# Fitting a nanobody to an HPt domain

A glutamate stood out from a helix in the middle of this site, with more acidic residues and several leucines around it and a proline-rich stretch to one side. It belonged to our target, an HPt domain-containing protein from Myxococcota, of which this sequence may be just one domain.

The target: MGPRWGIVGSVSGGLEERLAKLREGYAAKMGTKIDALEAATRDVVREGRAEDIERLWGLAHKLAGTAGSYGFEKLGEVVHEMEDLVAPFRASGAPPRPVCDGLALLMDQARTLAEP

The starting nanobody: QVQLQESGGGLVQAGGSLRLSCAASGHEFEYYGVGWFRQAPGKEREFVGAISWGGGRTSYADSVKDRFTISRDNAKNTVYLEMNNLKPEDTAVYYCAATPATGALFRAPADYAYWGQGTQVTVSS

Modelled complex:
């Protein structure tokens, strides 16, 4: 058997290259994800309808569930907090002022953490 | 707007315990993160610890970790700082501060929008 380095290195390099490709693809779509999240946040703060909150919750939930696996752990934590913050208002709408203010702060953090 | 009032300060011997309260006026206090800070004479205001909105997460300065505990009772609009095994270097004016809901447990005074007037804690040897 040739050096295990060469054989293992080729297999590990191939797997590592595939994982890097997946993360690059995820990152390439990050601008769209964050734009959608920001638009939903704005609608919640501005309109406060239950359907606005459900849309924000859904975007935050999906992003929080995937971001860590693709190397965006801190972003995942921030959007998970956004998810938790709006969850109580999914049926009623009309989040109170401190919730809206908190969402705005979290949204600013999320945009920063989503940047390459 | 939130108005904050600390209480529970006083004189205690080294090794003793105190519980400080931070009472808030108004509704919706549960959606504020709360920090405790302290300031000894001639020193800058320093971070003691923080609790997230809703109360699920806490963070502490290394100097007080395992001795101090922050909790909240949202029904009473109150956050507590339970201080155990107090030392003379814990002597300071203690302030509570609040900021809109955030998962971040901010450590800098500039991150907090609302402040109490402070309560004196004096630990004698």
């Amino acid at each position: 058997m040739g050096p295990r380095w060469g054989i293992v290195g080729s297999v590990s390099g191939g797997l590592e290259e595939r994982l890097a490709k997946l993360r690059e693809g995820y990152a390439a779509k990050m601008g769209t994800k964050i734009d959608a999240l920001e638009a939903a946040t704005r609608d919640v703060v501005r309109e406060g309808r239950a359907e606005d909150i459900e849309r924000l919750w859904g975007l935050a939930h999906k992003l929080a569930g995937t971001a860590g696996s693709y190397g965006f752990e801190k972003l995942g934590e921030v959007v998970h907090e956004m998810e938790d913050l709006v969850a109580p208002f999914r049926a009623s709408g009309a989040p109170p002022r401190p919730v809206c203010d908190g969402l705005a702060l979290l949204m600013d953090q999320a945009r920063t953490l989503a940047e390459p | 707007q939130v108005q904050l009032q600390e209480s529970g300060g006083g004189l205690v011997q080294a090794g003793g315990s105190l519980r400080l309260s931070c009472a808030a006026s108004g509704h919706e206090f549960e959606y504020y993160g709360v920090g405790w800070f302290r300031q000894a004479p001639g020193k800058e205001r320093e971070f003691v610890g923080a609790i997230s909105w809703g109360g699920g997460r806490t963070s502490y300065a290394d100097s007080v970790k395992d001795r101090f505990t922050i909790s909240r009772d949202n029904a009473k609009n109150t956050v507590y700082l339970e201080m155990n095994n107090l030392k003379p270097e814990d002597t300071a004016v203690y302030y509570c501060a609040a900021t809109p809901a955030t998962g971040a447990l901010f450590r800098a005074p500039a991150d907090y929008a609302y402040w109490g007037q402070g309560t004196q804690v004096t630990v004698s040897s």

All the structures and changes in binding came from computation, and none from experiment. Residues are numbered sequentially along each chain, without an antibody numbering scheme.

That glutamate was the target's E81, and the binder's CDR2 met it with W53 and R57. CDR1 lay against the target's prolines, while CDR3 reached L85, D101 and L105. Each trial made one swap in the parent, meaning the best design up to that point.

## 1. P100→W

We began in CDR3, where the binder's P100 rested on the target's D101 and L105. With tryptophan there, the design scored far below the parent. No reliable pose emerged, so there were no new contacts to inspect. Probably the large indole could not fit where a compact proline had sat.

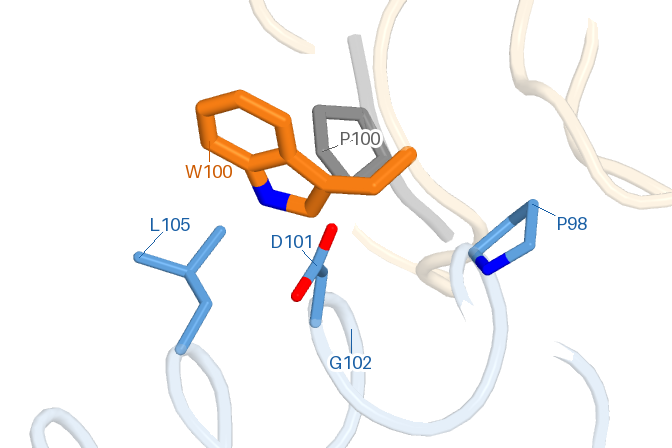
P100→W near the target's P98, D101, G102 and L105, with the old side chain in gray, the new one in orange and target residues in blue. The close-ups each come from a single predicted structure, whose polar contacts are dashed; only those that persist from model to model count as bonds in the text.

## 2. Y31→D

Over in CDR1, the binder's Y31 lay across the target's F89, P96, P98 and V99, and this swap made it aspartate. Predicted binding was much weaker, and the complex could not be modelled with confidence. A short, charged side chain was presumably a poor substitute for an aromatic ring on such a nonpolar patch.

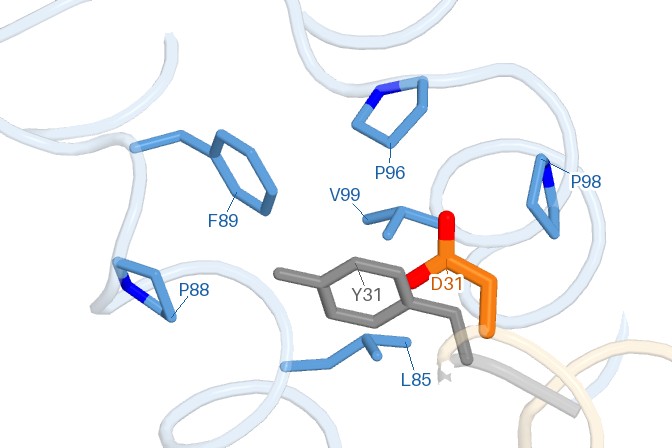
Y31→D, laid onto the parent's pose, near the target's F89, P96, P98 and V99.

## 3. P100→V

Next, valine replaced the binder's P100, the proline against the target's D101 and L105. The design scored about level with the parent, which we kept.

Valine touched the target's D101 and G102. The binder gained a backbone hydrogen bond from A101 to the target's P98, and its F106 met the target's L105. Meanwhile, its E28 lost the target's P98 and its Y31 lost P96. These changes may have cancelled out, and a small nonpolar residue seemed acceptable here.

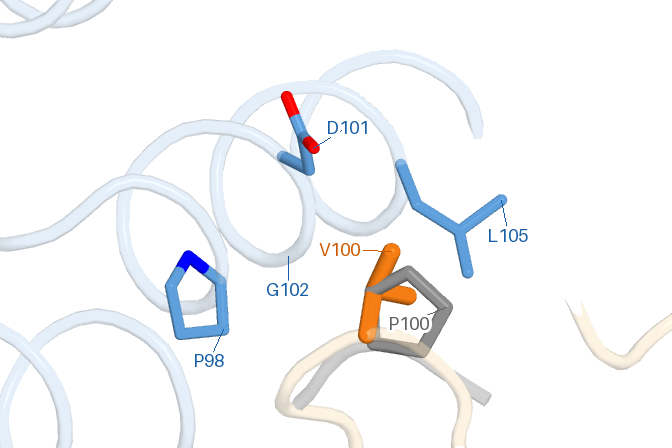
P100→V beside the target's P98, D101, G102 and L105.

## 4. W53→E

The binder's W53 did double duty, hydrogen-bonding to the target's E81 and leaning on L85. Changing it to glutamate sent the design far below the parent, with no trustworthy pose. The likely trouble was that the swap removed both a hydrogen-bond donor and a broad ring, while bringing negative charge toward the target's E81 and D84.

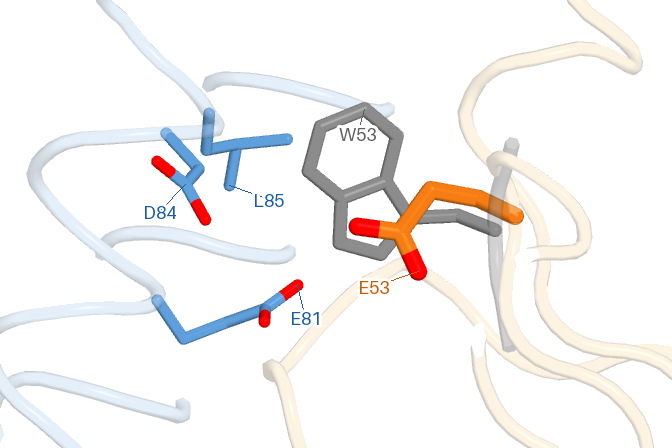
W53→E, superposed on the parent's pose, with the target's E81, D84 and L85.

## 5. Y31→E

Glutamate, which reaches farther than aspartate, then took the place of the binder's Y31 over the target's F89, P96, P98 and V99. Predicted binding again came out far weaker, and the placement was uncertain. The extra length apparently did little to make a carboxylate suit this greasy surface.

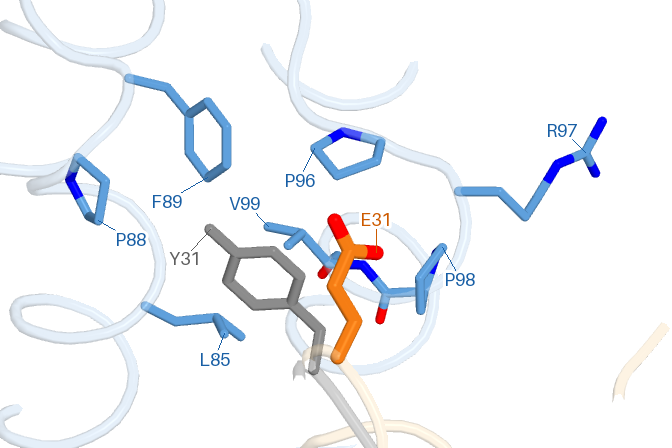
Y31→E, laid onto the parent's pose, by the target's F89, P96, P98 and V99.

## 6. A101→F

In CDR3, the methyl group of the binder's A101 touched the target's L85. This swap enlarged it to phenylalanine. The variant scored far below the parent and had no convincing pose. Phenylalanine and leucine often pair well, but only given room, and this spot probably had too little.

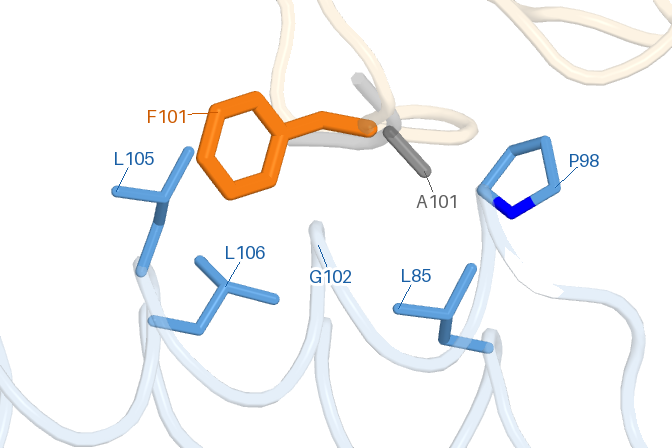
A101→F among the target's L85, P98, G102, L105 and L106.

## 7. G55→R

The binder's G55, in CDR2, made no lasting contact with the target. Arginine went in, and the design scored above the parent, so G55→R was carried forward.

The arginine made no lasting contact either. Elsewhere, the binder's P100 gained the target's P98, its L105 gained E77 and V78, and its E28 lost P96. Positive charge may have suited this acidic face, or the loop may have shifted, but the contacts did not establish a cause.

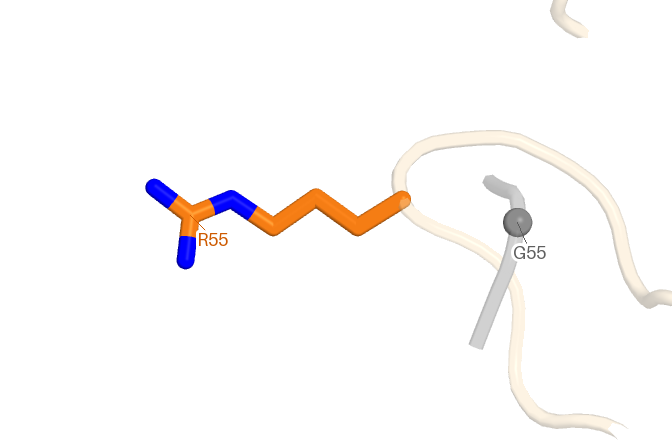
G55→R, with no target residue near enough to be drawn.

## 8. P100→S

In the new parent, the binder's P100 touched the target's P98, D101 and L105. With serine in its place, predicted binding was weaker and the pose was in doubt. Recall that valine had been tolerated and tryptophan had not. Together, the results suggested a need for modest size and nonpolar surface, and serine offered only the former.

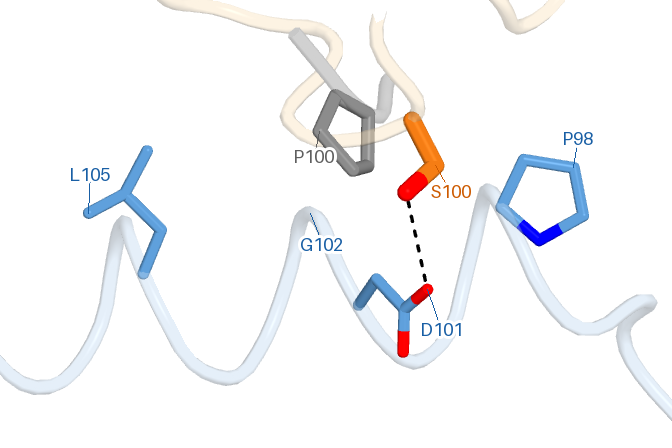
P100→S next to the target's P98, D101, G102 and L105.

## 9. L105→E

Both chains had a leucine at position 105. This swap put glutamate at the binder's, which lay against the target's E77, V78 and E81. The design fell below the parent. The glutamate still touched V78, but its charge sat close to that of E77. Repulsion was a plausible cause, along with the loss of leucine's nonpolar bulk.

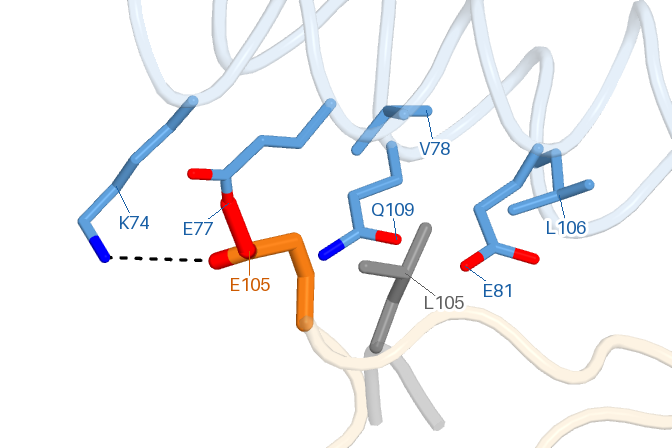
The binder's L105→E near the target's E77, V78, E81 and Q109.

## 10. A101→F

Phenylalanine was tried again at the binder's A101, still in contact with the target's L85, this time in the parent carrying R55. Predicted binding was far weaker, once more without a dependable pose. Seeing this in both backgrounds strengthened the suspicion of crowding.

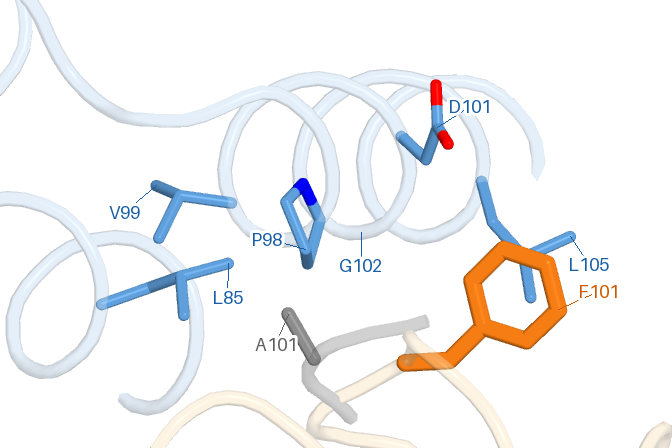
A101→F in the R55 background, with the target's L85, P98, V99, G102 and L105.

## 11. A101→T

Threonine was a smaller step from the binder's A101, the neighbor of the target's L85. It scored below the parent. The new side chain touched the target's G102 and L106 instead of L85, and the binder's P100 lost the target's P98. Even a little branching, with a hydroxyl attached, seemed enough to displace the loop.

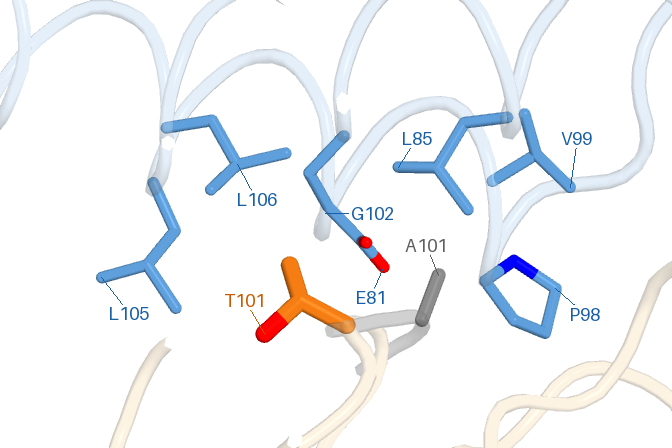
A101→T amid the target's L85, P98, G102 and L106.

## 12. T99→I

The binder's T99, in CDR3, only grazed the target's L105. Swapping it for isoleucine made predicted binding much stronger, and this design became the parent.

Isoleucine settled against that leucine. In CDR2, the binder's W53 gained the target's F89 and V99, and R55 now formed a salt bridge with D84. Isoleucine keeps threonine's branched shape but is longer and has no hydroxyl. It probably filled a nonpolar gap, helping the other loop to seat as well.

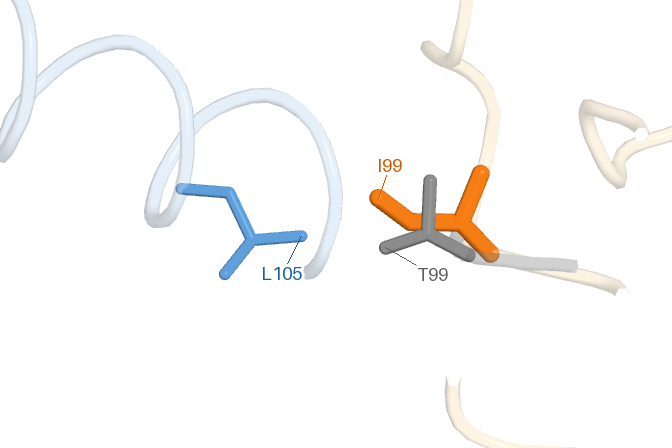
T99→I alongside the target's L105.

## 13. S52→R

The binder's S52 was hydrogen-bonded to the target's E81, and here it became arginine. The variant landed far below the parent.

Arginine did form a salt bridge with E81, and the binder's P100 picked up contact with the target's L105. But W53 came away from the target's F89 and V99, and R55 lost its bridge to D84. The long side chain likely pushed CDR2 out of position, costing more than its charge could repay.

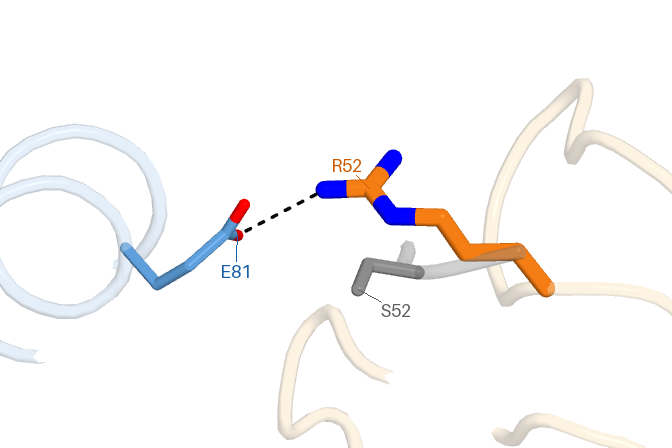
S52→R facing the target's E81.

## 14. L105→G

By now the binder's L105 lay on the target's E77, V78 and E81, with its backbone hydrogen-bonded to Q109. Cutting it back to glycine gave far weaker predicted binding.

Glycine kept no stable contact. The binder's S52 also lost its bond to E81, and W53 lost the target's F89 and V99, although Y31 gained F89 and P100 gained the target's L105. Taken with the glutamate result, this suggested that the leucine's nonpolar bulk helped hold the wider interface in place.

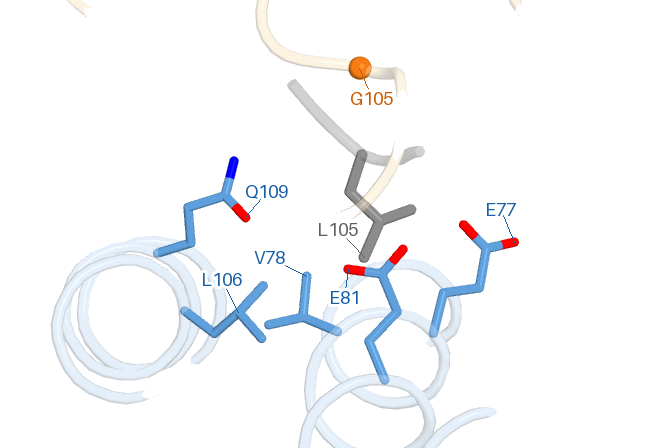
The binder's L105→G opposite the target's E77, V78, E81 and Q109.

## 15. Y31→R

Then came a positive charge at the binder's Y31, which in this parent covered the target's P96, P98 and V99. Arginine scored far below the parent, and no clear pose was found. Charges of both signs had now fared badly here, so the loss of the ring against a nonpolar patch was the simplest explanation.

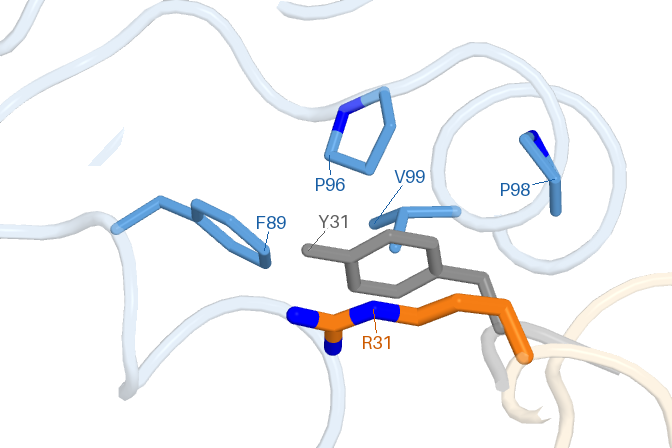
Y31→R near the target's F89, P96, P98 and V99.

## 16. E28→F

The binder's E28, in CDR1, touched the target's P98 and was swapped for phenylalanine. Predicted binding was essentially unchanged, so the parent stayed. The ring reached both P96 and P98, yet the added contact brought no clear benefit, perhaps because it lay at the rim of the site.

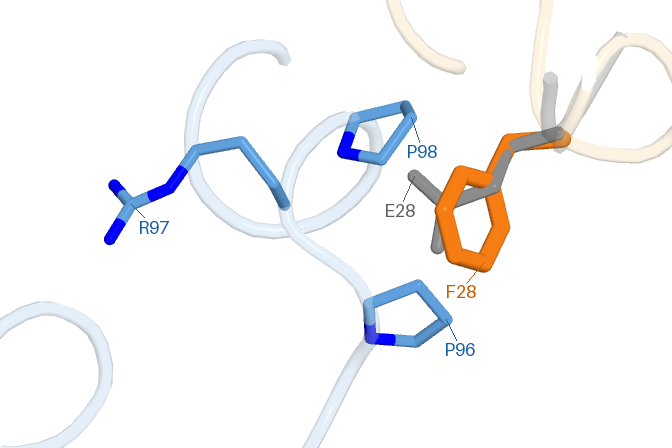
E28→F beside the target's P96, R97 and P98.

## What this target wanted

The best design came from trial 12 and carried G55→R and T99→I. It scored far above the starting nanobody, and its interface was predicted with confidence.

Its sequence: QVQLQESGGGLVQAGGSLRLSCAASGHEFEYYGVGWFRQAPGKEREFVGAISWGRGRTSYADSVKDRFTISRDNAKNTVYLEMNNLKPEDTAVYYCAAIPATGALFRAPADYAYWGQGTQVTVSS

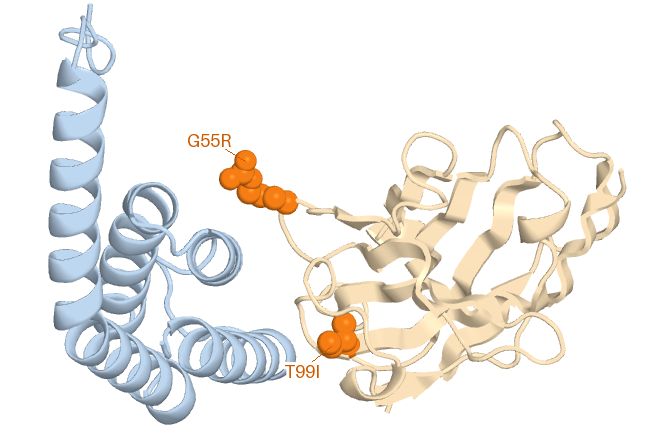
The final complex, with the target in pale blue, the binder in pale orange and the side chains that differ from the start as orange spheres.

So what did the predictions favor? On the target's nonpolar surface, they favored rings: the binder's Y31 over P96, P98 and V99, and its W53 over L85, P88, F89 and V99.

In CDR3, they favored nonpolar side chains of the right size. That meant isoleucine at 99 against the target's L105, proline or valine at 100, and alanine at 101 against L85. The binder's L105 covered the target's E77, V78 and E81, while its F106, never varied, met the target's L105, L106 and Q109.

Around the target's acidic residues, they favored hydrogen-bond donors and positive charge where there was room. The binder's S52 and T102 hydrogen-bonded to E81, its R57 paired with E81 and D84, and its R55 reached D84. Of these, only 52 and 55 were varied.

The predictions argued against charge at the binder's 31, glutamate at 53 or 105, glycine at 105, tryptophan or serine at 100, and enlarging 101. They also argued against arginine at 52, where a new salt bridge came with lost contacts for its neighbors.